The target is a thioesterase superfamily protein from Gammaproteobacteria. The binding site combines a largely hydrophobic helical surface, edged with acidic residues, and two flanking loops.

Target sequence: MTSDDKIPAGFHLVEAAPGFDVHMGNIYIKEAGEKKVLGFRVQDYHLNKAGTCHGGVLTYLADMQLVAVQDQISSNNFHFPTKNLDIDFIAPVPRGAWLEIEADLVRETKGTLYSHAVMKVDDRIVVRTTACYHIAQ

The binder was a nanobody, whose three recognition loops are called CDR1, CDR2 and CDR3.

Starting sequence: QVQLVESGGGLVQAGGSLRLSCTASGRNASSYAMAWFRQAPGKEREFLATVGWGNGITYYMDSVKGRFTISRDKGKNTVYLQMDSLKPEDTAVYYCTASKTQHGLFLYWGQGTQVTVSS

Folding the sequences together gives this model.
């Protein structure tokens, strides 16, 4: 990225093993008190035919709320397959948008993680989402 | 959070071997997936190998497969990188990294250990 496409202050690139997440694009992370905020820059190859961010990309980012809440997980297990993902697409996300994902772990039971998140562009909520993850053996 | 400390770097001649160690400490340190990255001068960071949480499944980049072996001692919360048949091209800072989730996004990083392979 150049200074003209620069990442907002406080965000750092999260390095990934080769695979799906690298193919989707760079994920950034910022410490915000006791929470982590994920950042993502919408690129041209993320766009639907209407010229806005594809709902599938936003769905992928909604699933990533698990990464944002990982420090809140107390389980010694390490595999948390997605059980349910509910997503409200509230407003279109334009080309070049900087998305910030803010999430909280709502509850951890013996077998399930419950979380919710919002995604923002310029402090306006564009997605509201909830998720359940199974706590695998 | 988890703290990672690498050791075992140093100077070695081409064809030689080194074993890097990384010890994890902190809350739930034993439940993290562990990986090694390296960064050669003037180059981007390069993923090398990972060992899965609990299941022990390993994955290697083709460039190091057969020469490097990642392994884990769960009793010591330690991951190892055994590096054999070292080449000058392997000269880099080697980083231990960790992830709490299955996404393979490594949020936690050690300070790095220098490996220098002379001809």
């Amino acid at each position: 990225m150049t200074s003209d496409d620069k990442i907002p202050a406080g965000f750092h690139l999260v390095e990934a093993a080769p695979g799906f997440d690298v193919h989707m694009g760079n994920i950034y992370i910022k410490e915000a008190g006791e929470k982590k905020v994920l950042g993502f820059r919408v690129q041209d190859y993320h766009l639907n035919k209407a010229g806005t961010c594809h709902g599938g990309v936003l769905t992928y980012l909604a699933d990533m709320q698990l990464v944002a809440v990982q420090d809140q997980i107390s389980s010694n297990n390490f595999h948390f397959p997605t059980k349910n993902l509910d997503i409200d697409f509230i407003a279109p996300v334009p080309r070049g948008a900087w998305l910030e994902i803010e999430a909280d772990l709502v509850r951890e039971t013996k077998g399930t993680l419950y979380s919710h998140a919002v995604m923002k562009v310029d402090d306006r909520i564009v997605v509201r989402t909830t998720a359940c993850y199974h706590i695998a053996q | 959070q988890v703290q990672l400390v690498e050791s075992g770097g140093g100077l070695v001649q081409a064809g030689g071997s080194l074993r890097l160690s990384c010890t994890a400490s902190g809350r739930n340190a034993s439940s993290y997936a562990m990986a090694w990255f390296r960064q050669a001068p003037g180059k981007e960071r390069e993923f090398l190998a990972t060992v899965g949480w609990g299941n022990g499944i390993t994955y290697y980049m083709d460039s190091v497969k057969g020469r490097f072996t990642i392994s884990r001692d769960k009793g010591k919360n330690t991951v190892y990188l055994q590096m054999d048949s070292l080449k000058p091209e392997d000269t880099a800072v080697y980083y231990c990294t960790a992830s709490k989730t299955q996404h393979g996004l490594f949020l936690y990083w050690g300070q790095g250990t220098q490996v220098t392979v002379s001809s």

Residues are numbered sequentially along each chain, not by an antibody scheme. All structures and binding effects described here were computed, and none was measured.

At the start, CDR3 made most of the contacts. Its His103 and Leu105 lay against target Met64 and Val67, while the backbones of its Gly104 and Phe106 hydrogen-bonded to those of target Ala17 and Glu15. Each mutant was built on, and compared with, the best design so far, called the template.

The first mutant combined Ser31 to Leu in CDR1 with Phe106 to Trp in CDR3, and the predicted verdict was reduced binding. Trp106 kept the backbone bond and added packing against target Glu15, Ala16 and Ala17. However, position 31 lost target Asn76, and three framework residues lost contacts along the Glu15 loop, which may have outweighed the gain.

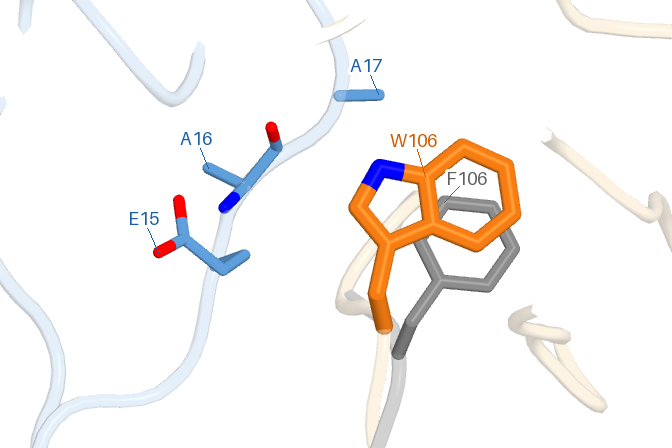
Phe106 to Trp beside target Glu15, Ala16 and Ala17, with the old side chain gray, the new one orange and target residues blue. These views use one predicted model apiece and draw its polar contacts as dashes; only those that persist from model to model count as bonds in the text.

For Leu105 to Met with Phe106 to Leu, both in CDR3, the model indicated impaired binding. The longer methionine reached target Asp21 and Ile27 as well as leucine's partners, and Leu106 kept the backbone bond. The same framework contacts disappeared again, so extra local packing did not guarantee a better interface.

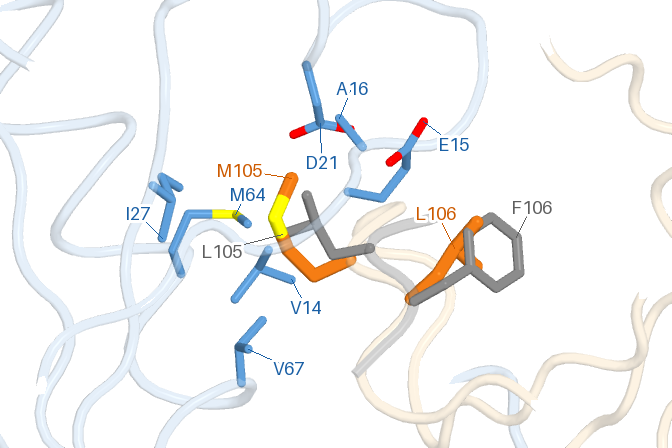
Leu105 to Met and Phe106 to Leu, with target Glu15, Asp21, Ile27 and Met64.

Given His103 to Leu in CDR3, the binder was expected to bind about as well as before, and the template stayed. Leucine still touched target Met64 and Leu66, though not Val67. This suggested that histidine's polar ring was dispensable here.

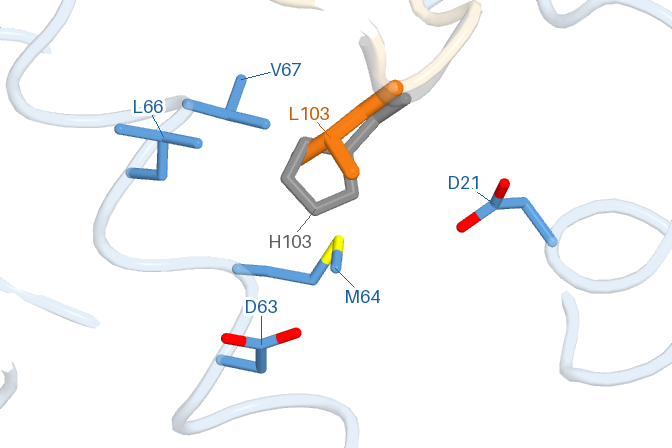
His103 to Leu, with target Asp63, Met64, Leu66 and Val67.

The computed verdict on Ser30 to Arg in CDR1 was improved binding. Serine had made no steady contact, whereas arginine rested against target Asn76 and Phe78, and binder Asn28 and Tyr32 gained contacts on the same loop. No salt bridge appeared, so reach may have mattered more than charge. Arg30 entered the template.

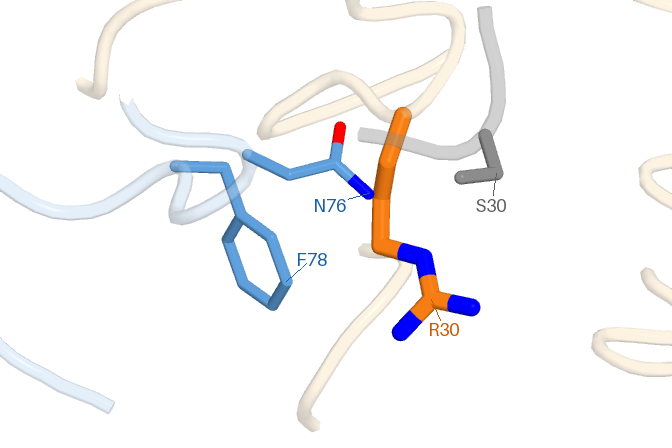
Ser30 to Arg, with target Asn76 and Phe78.

Modelling Ala29 to Ser with Tyr32 to Phe, both in CDR1, gave improved binding. Alanine had only grazed target Asn76, but Ser29 hydrogen-bonded to it through its own backbone. Phe32, lacking tyrosine's hydroxyl, retained the packing on target Phe78 and His79. Either mutation could have helped seat the loop, and both were carried forward.

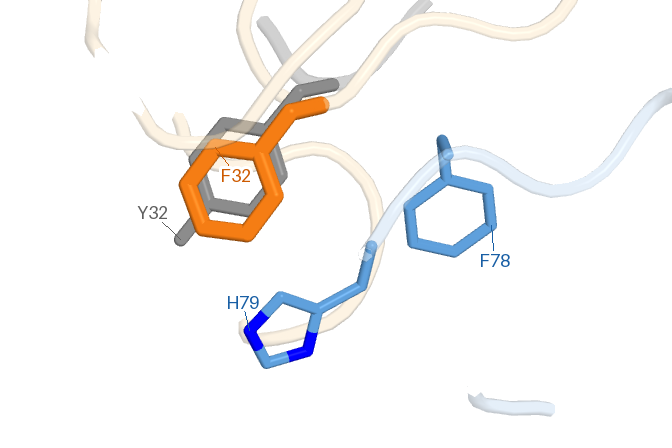
Tyr32 to Phe, with target Phe78 and His79.

With Asn28 to Pro and Arg30 to Phe in CDR1, the binder was predicted to bind worse. Proline, which cannot donate a hydrogen bond, lost asparagine's bond to the backbone of target Ile73. Phe30 still met target Phe78, but the backbone bonds from positions 29 and 30 to target Asn76 vanished. Losing this polar network plausibly explained the decline.

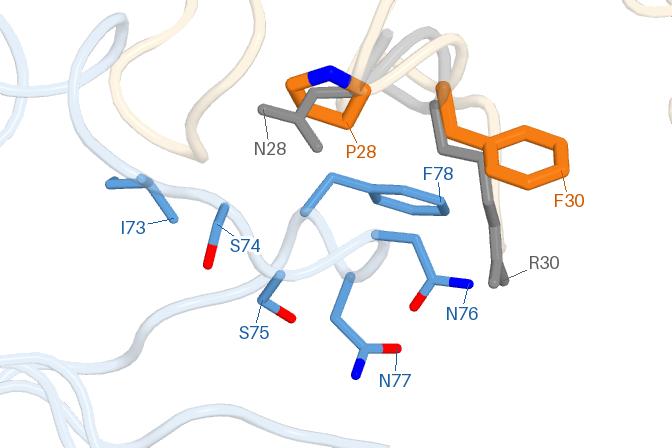
Asn28 to Pro and Arg30 to Phe, with the target loop from Ile73 to Phe78.

The predicted verdict on Ser31 to Tyr with Phe32 to Leu, again in CDR1, was reduced binding. Tyr31 merely brushed target Phe78, as serine had, while Leu32 kept Phe78 but lost His79. Both backbone bonds to target Asn76 also went. A flat ring at 32 may span the two target rings better, although that mutation was not tested alone.

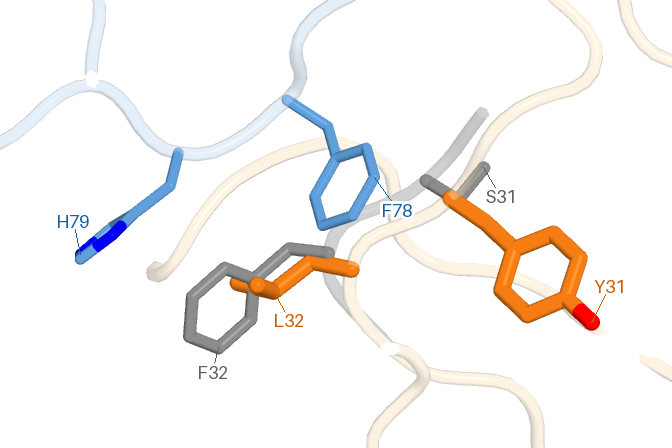
Ser31 to Tyr and Phe32 to Leu, with target Phe78 and His79.

For Thr101 to Asn in CDR3, the model returned essentially unaltered binding. Asparagine preserved the contacts with target Leu66 and Phe80, and its amide hydrogen-bonded to Gln70. Losses elsewhere, including binder Trp53 against target Phe78, may have cancelled the benefit. The template kept Thr101.

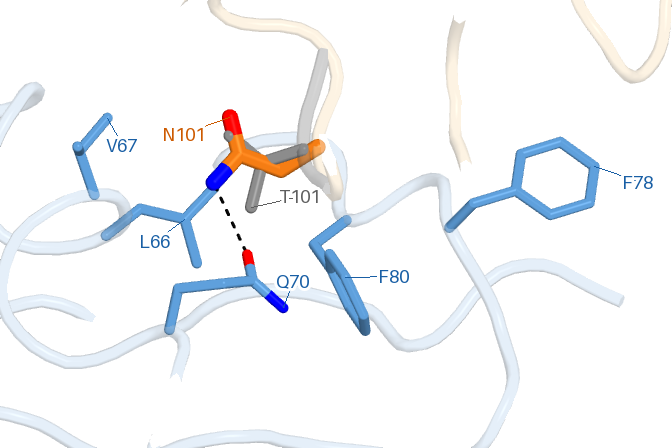
Thr101 to Asn, with target Leu66, Gln70 and Phe80.

Given Phe106 to Leu and Leu107 to Ala in CDR3, the binder was expected to bind worse. Leu107 had covered target Val14, Ile29, Lys36 and Val67, whereas alanine's lone methyl scarcely reached the target. Leu106 kept its backbone bond to target Glu15 but stopped packing against it. Reduced hydrophobic burial was a likely cause.

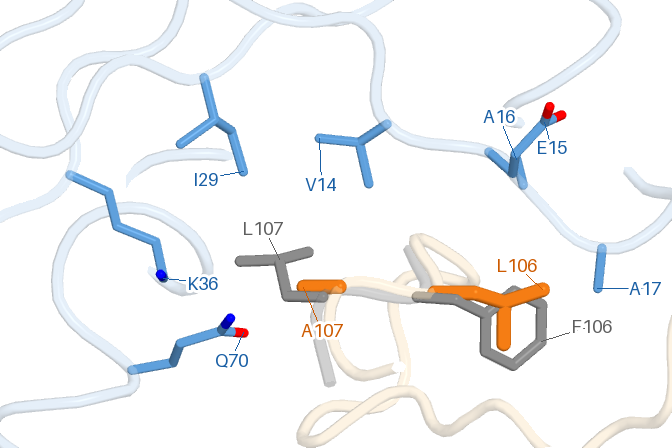
Phe106 to Leu and Leu107 to Ala, with target Val14, Glu15, Ile29 and Lys36.

The computed verdict on Ala33 to Leu in CDR1 with His103 to Phe in CDR3 was improved binding. Phe103 gave up histidine's hydrogen bond to target Asp63 and its contact with Leu66, but packed against Asp63, Met64, Val67 and Tyr133. Leu33 only skimmed target Ala17, where alanine had made no steady contact. A larger nonpolar ring on this mostly hydrophobic surface seemed the likelier contributor, though the pairing left that unproven. Both mutations joined the template.

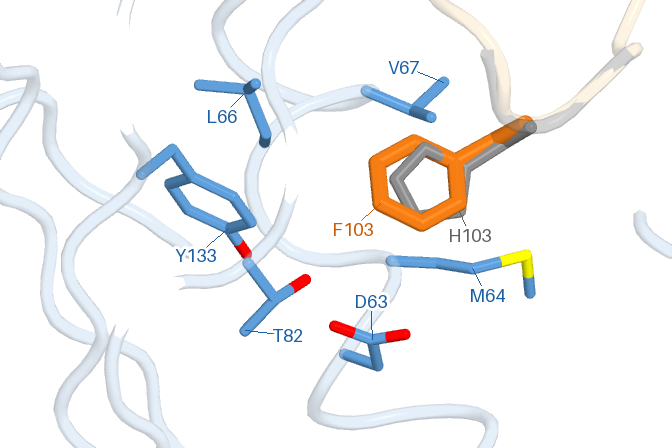
His103 to Phe, with target Asp63, Met64, Val67 and Tyr133.

Modelling two reversions, Phe32 to Tyr and Phe103 to His, gave impaired binding. Tyr32 held the same target partners, Phe78 and His79, while His103 regained its bond to target Asp63 and lost Tyr133. Because Leu33 remained, at least one of the two phenylalanines evidently mattered.

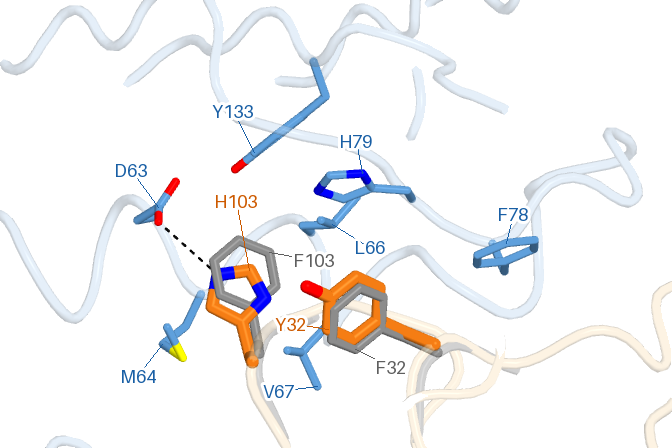
Phe32 to Tyr and Phe103 to His, with target Asp63, Phe78, His79 and Tyr133.

With Gly104 to Glu in CDR3, the binder was predicted to bind worse. The backbone bond to target Ala17 survived and another formed to Asp21, but the new carboxylate sat close to that same aspartate. Repulsion between like charges probably contributed, and binder residues 100 to 102 also shed contacts.

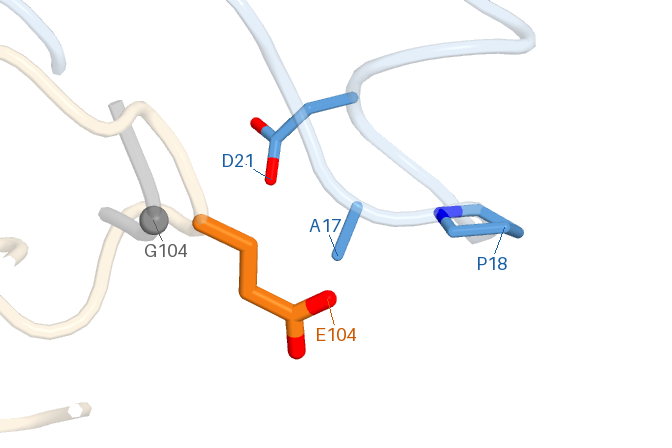
Gly104 to Glu, with target Ala17, Pro18 and Asp21.

The predicted verdict on Phe106 to Ala alone was reduced binding. Alanine retained the backbone bond but none of the ring's packing across target Glu15, Ala16 and Ala17. Binder Gly104 also lost its bond to Ala17, suggesting that the ring helped hold CDR3 against this loop.

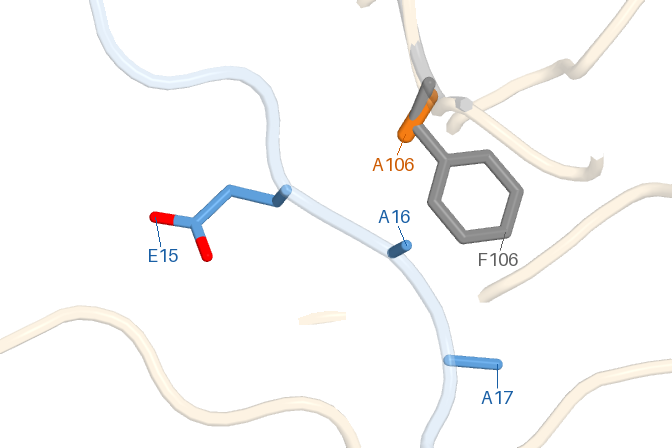
Phe106 to Ala, with target Glu15, Ala16 and Ala17.

For Arg30 to Ile with Phe106 to Val, the model indicated greatly impaired binding. Ile30 still touched target Asn76 and Phe78, while Val106 kept Glu15 but lost Ala16 and Ala17. These modest contact changes did not explain so large a drop.

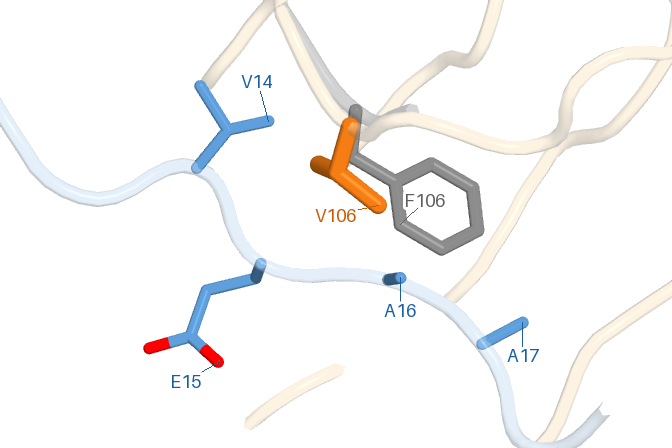
Phe106 to Val, with target Val14, Glu15, Ala16 and Ala17.

Given Ser31 to Gln in CDR1 and Thr101 to Gln in CDR3, the binder was expected to bind much as before. Position 31 remained at the fringe of target Phe78. Gln101 hydrogen-bonded to target Gln70 and exchanged Phe80 for Leu66 and Val67, but binder Phe103 lost Val67 and Tyr133, perhaps an even trade. Neither mutation was kept.

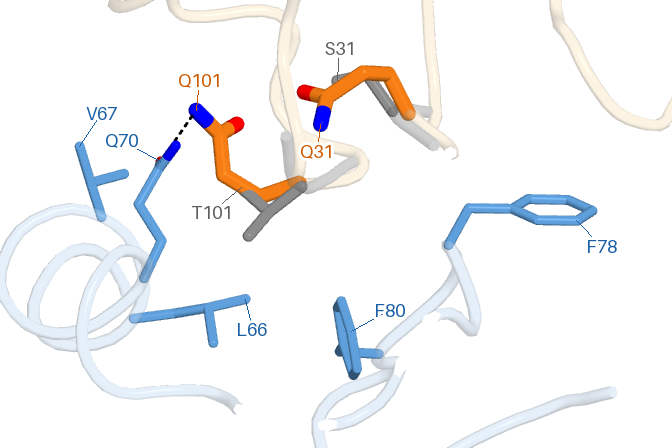
Ser31 to Gln and Thr101 to Gln, with target Leu66, Val67, Gln70, Phe78 and Phe80.

The best design overall carried Ala29 to Ser, Ser30 to Arg, Tyr32 to Phe, Ala33 to Leu and His103 to Phe. It was predicted to bind far better than the starting nanobody, with a confidently modelled interface.

Final sequence: QVQLVESGGGLVQAGGSLRLSCTASGRNSRSFLMAWFRQAPGKEREFLATVGWGNGITYYMDSVKGRFTISRDKGKNTVYLQMDSLKPEDTAVYYCTASKTQFGLFLYWGQGTQVTVSS

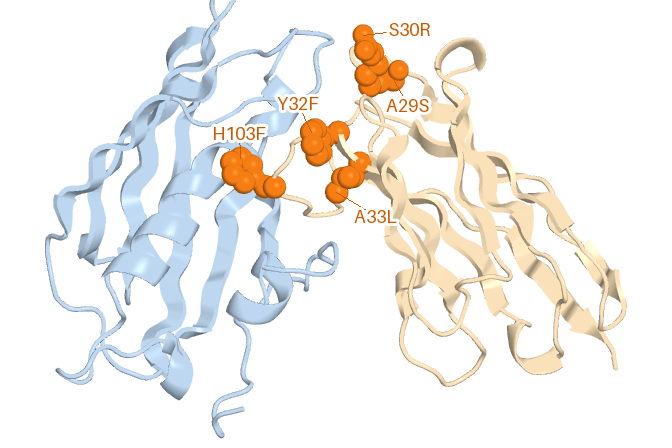
The final complex, with the target pale blue, the binder pale orange and side chains that differ from the start as orange spheres.

Against this target, the predictions favored a hydrophobic CDR3 secured by backbone hydrogen bonds. Binder Phe103 lay against target Met64, Val67 and Tyr133, Leu105 and Leu107 gathered around target Val14, and Gly104 and Phe106 followed the Glu15 loop. On the target's other loop, they favored a long arginine at binder position 30 and, with less direct evidence, a hydrogen-bonding Asn28 and an aromatic Phe32. Ser29 and Leu33 were retained without individual proof, while polar substitutions at 101 and larger residues at 31 brought no evident benefit.

The predictions disfavored an acidic side chain at 104, near target Asp21, and removal of the ring at 106. Every mutant replacing Phe106 fared worse, although only alanine was tested alone. Paired mutations also cautioned against shortening Leu107 or disturbing CDR1's polar contacts.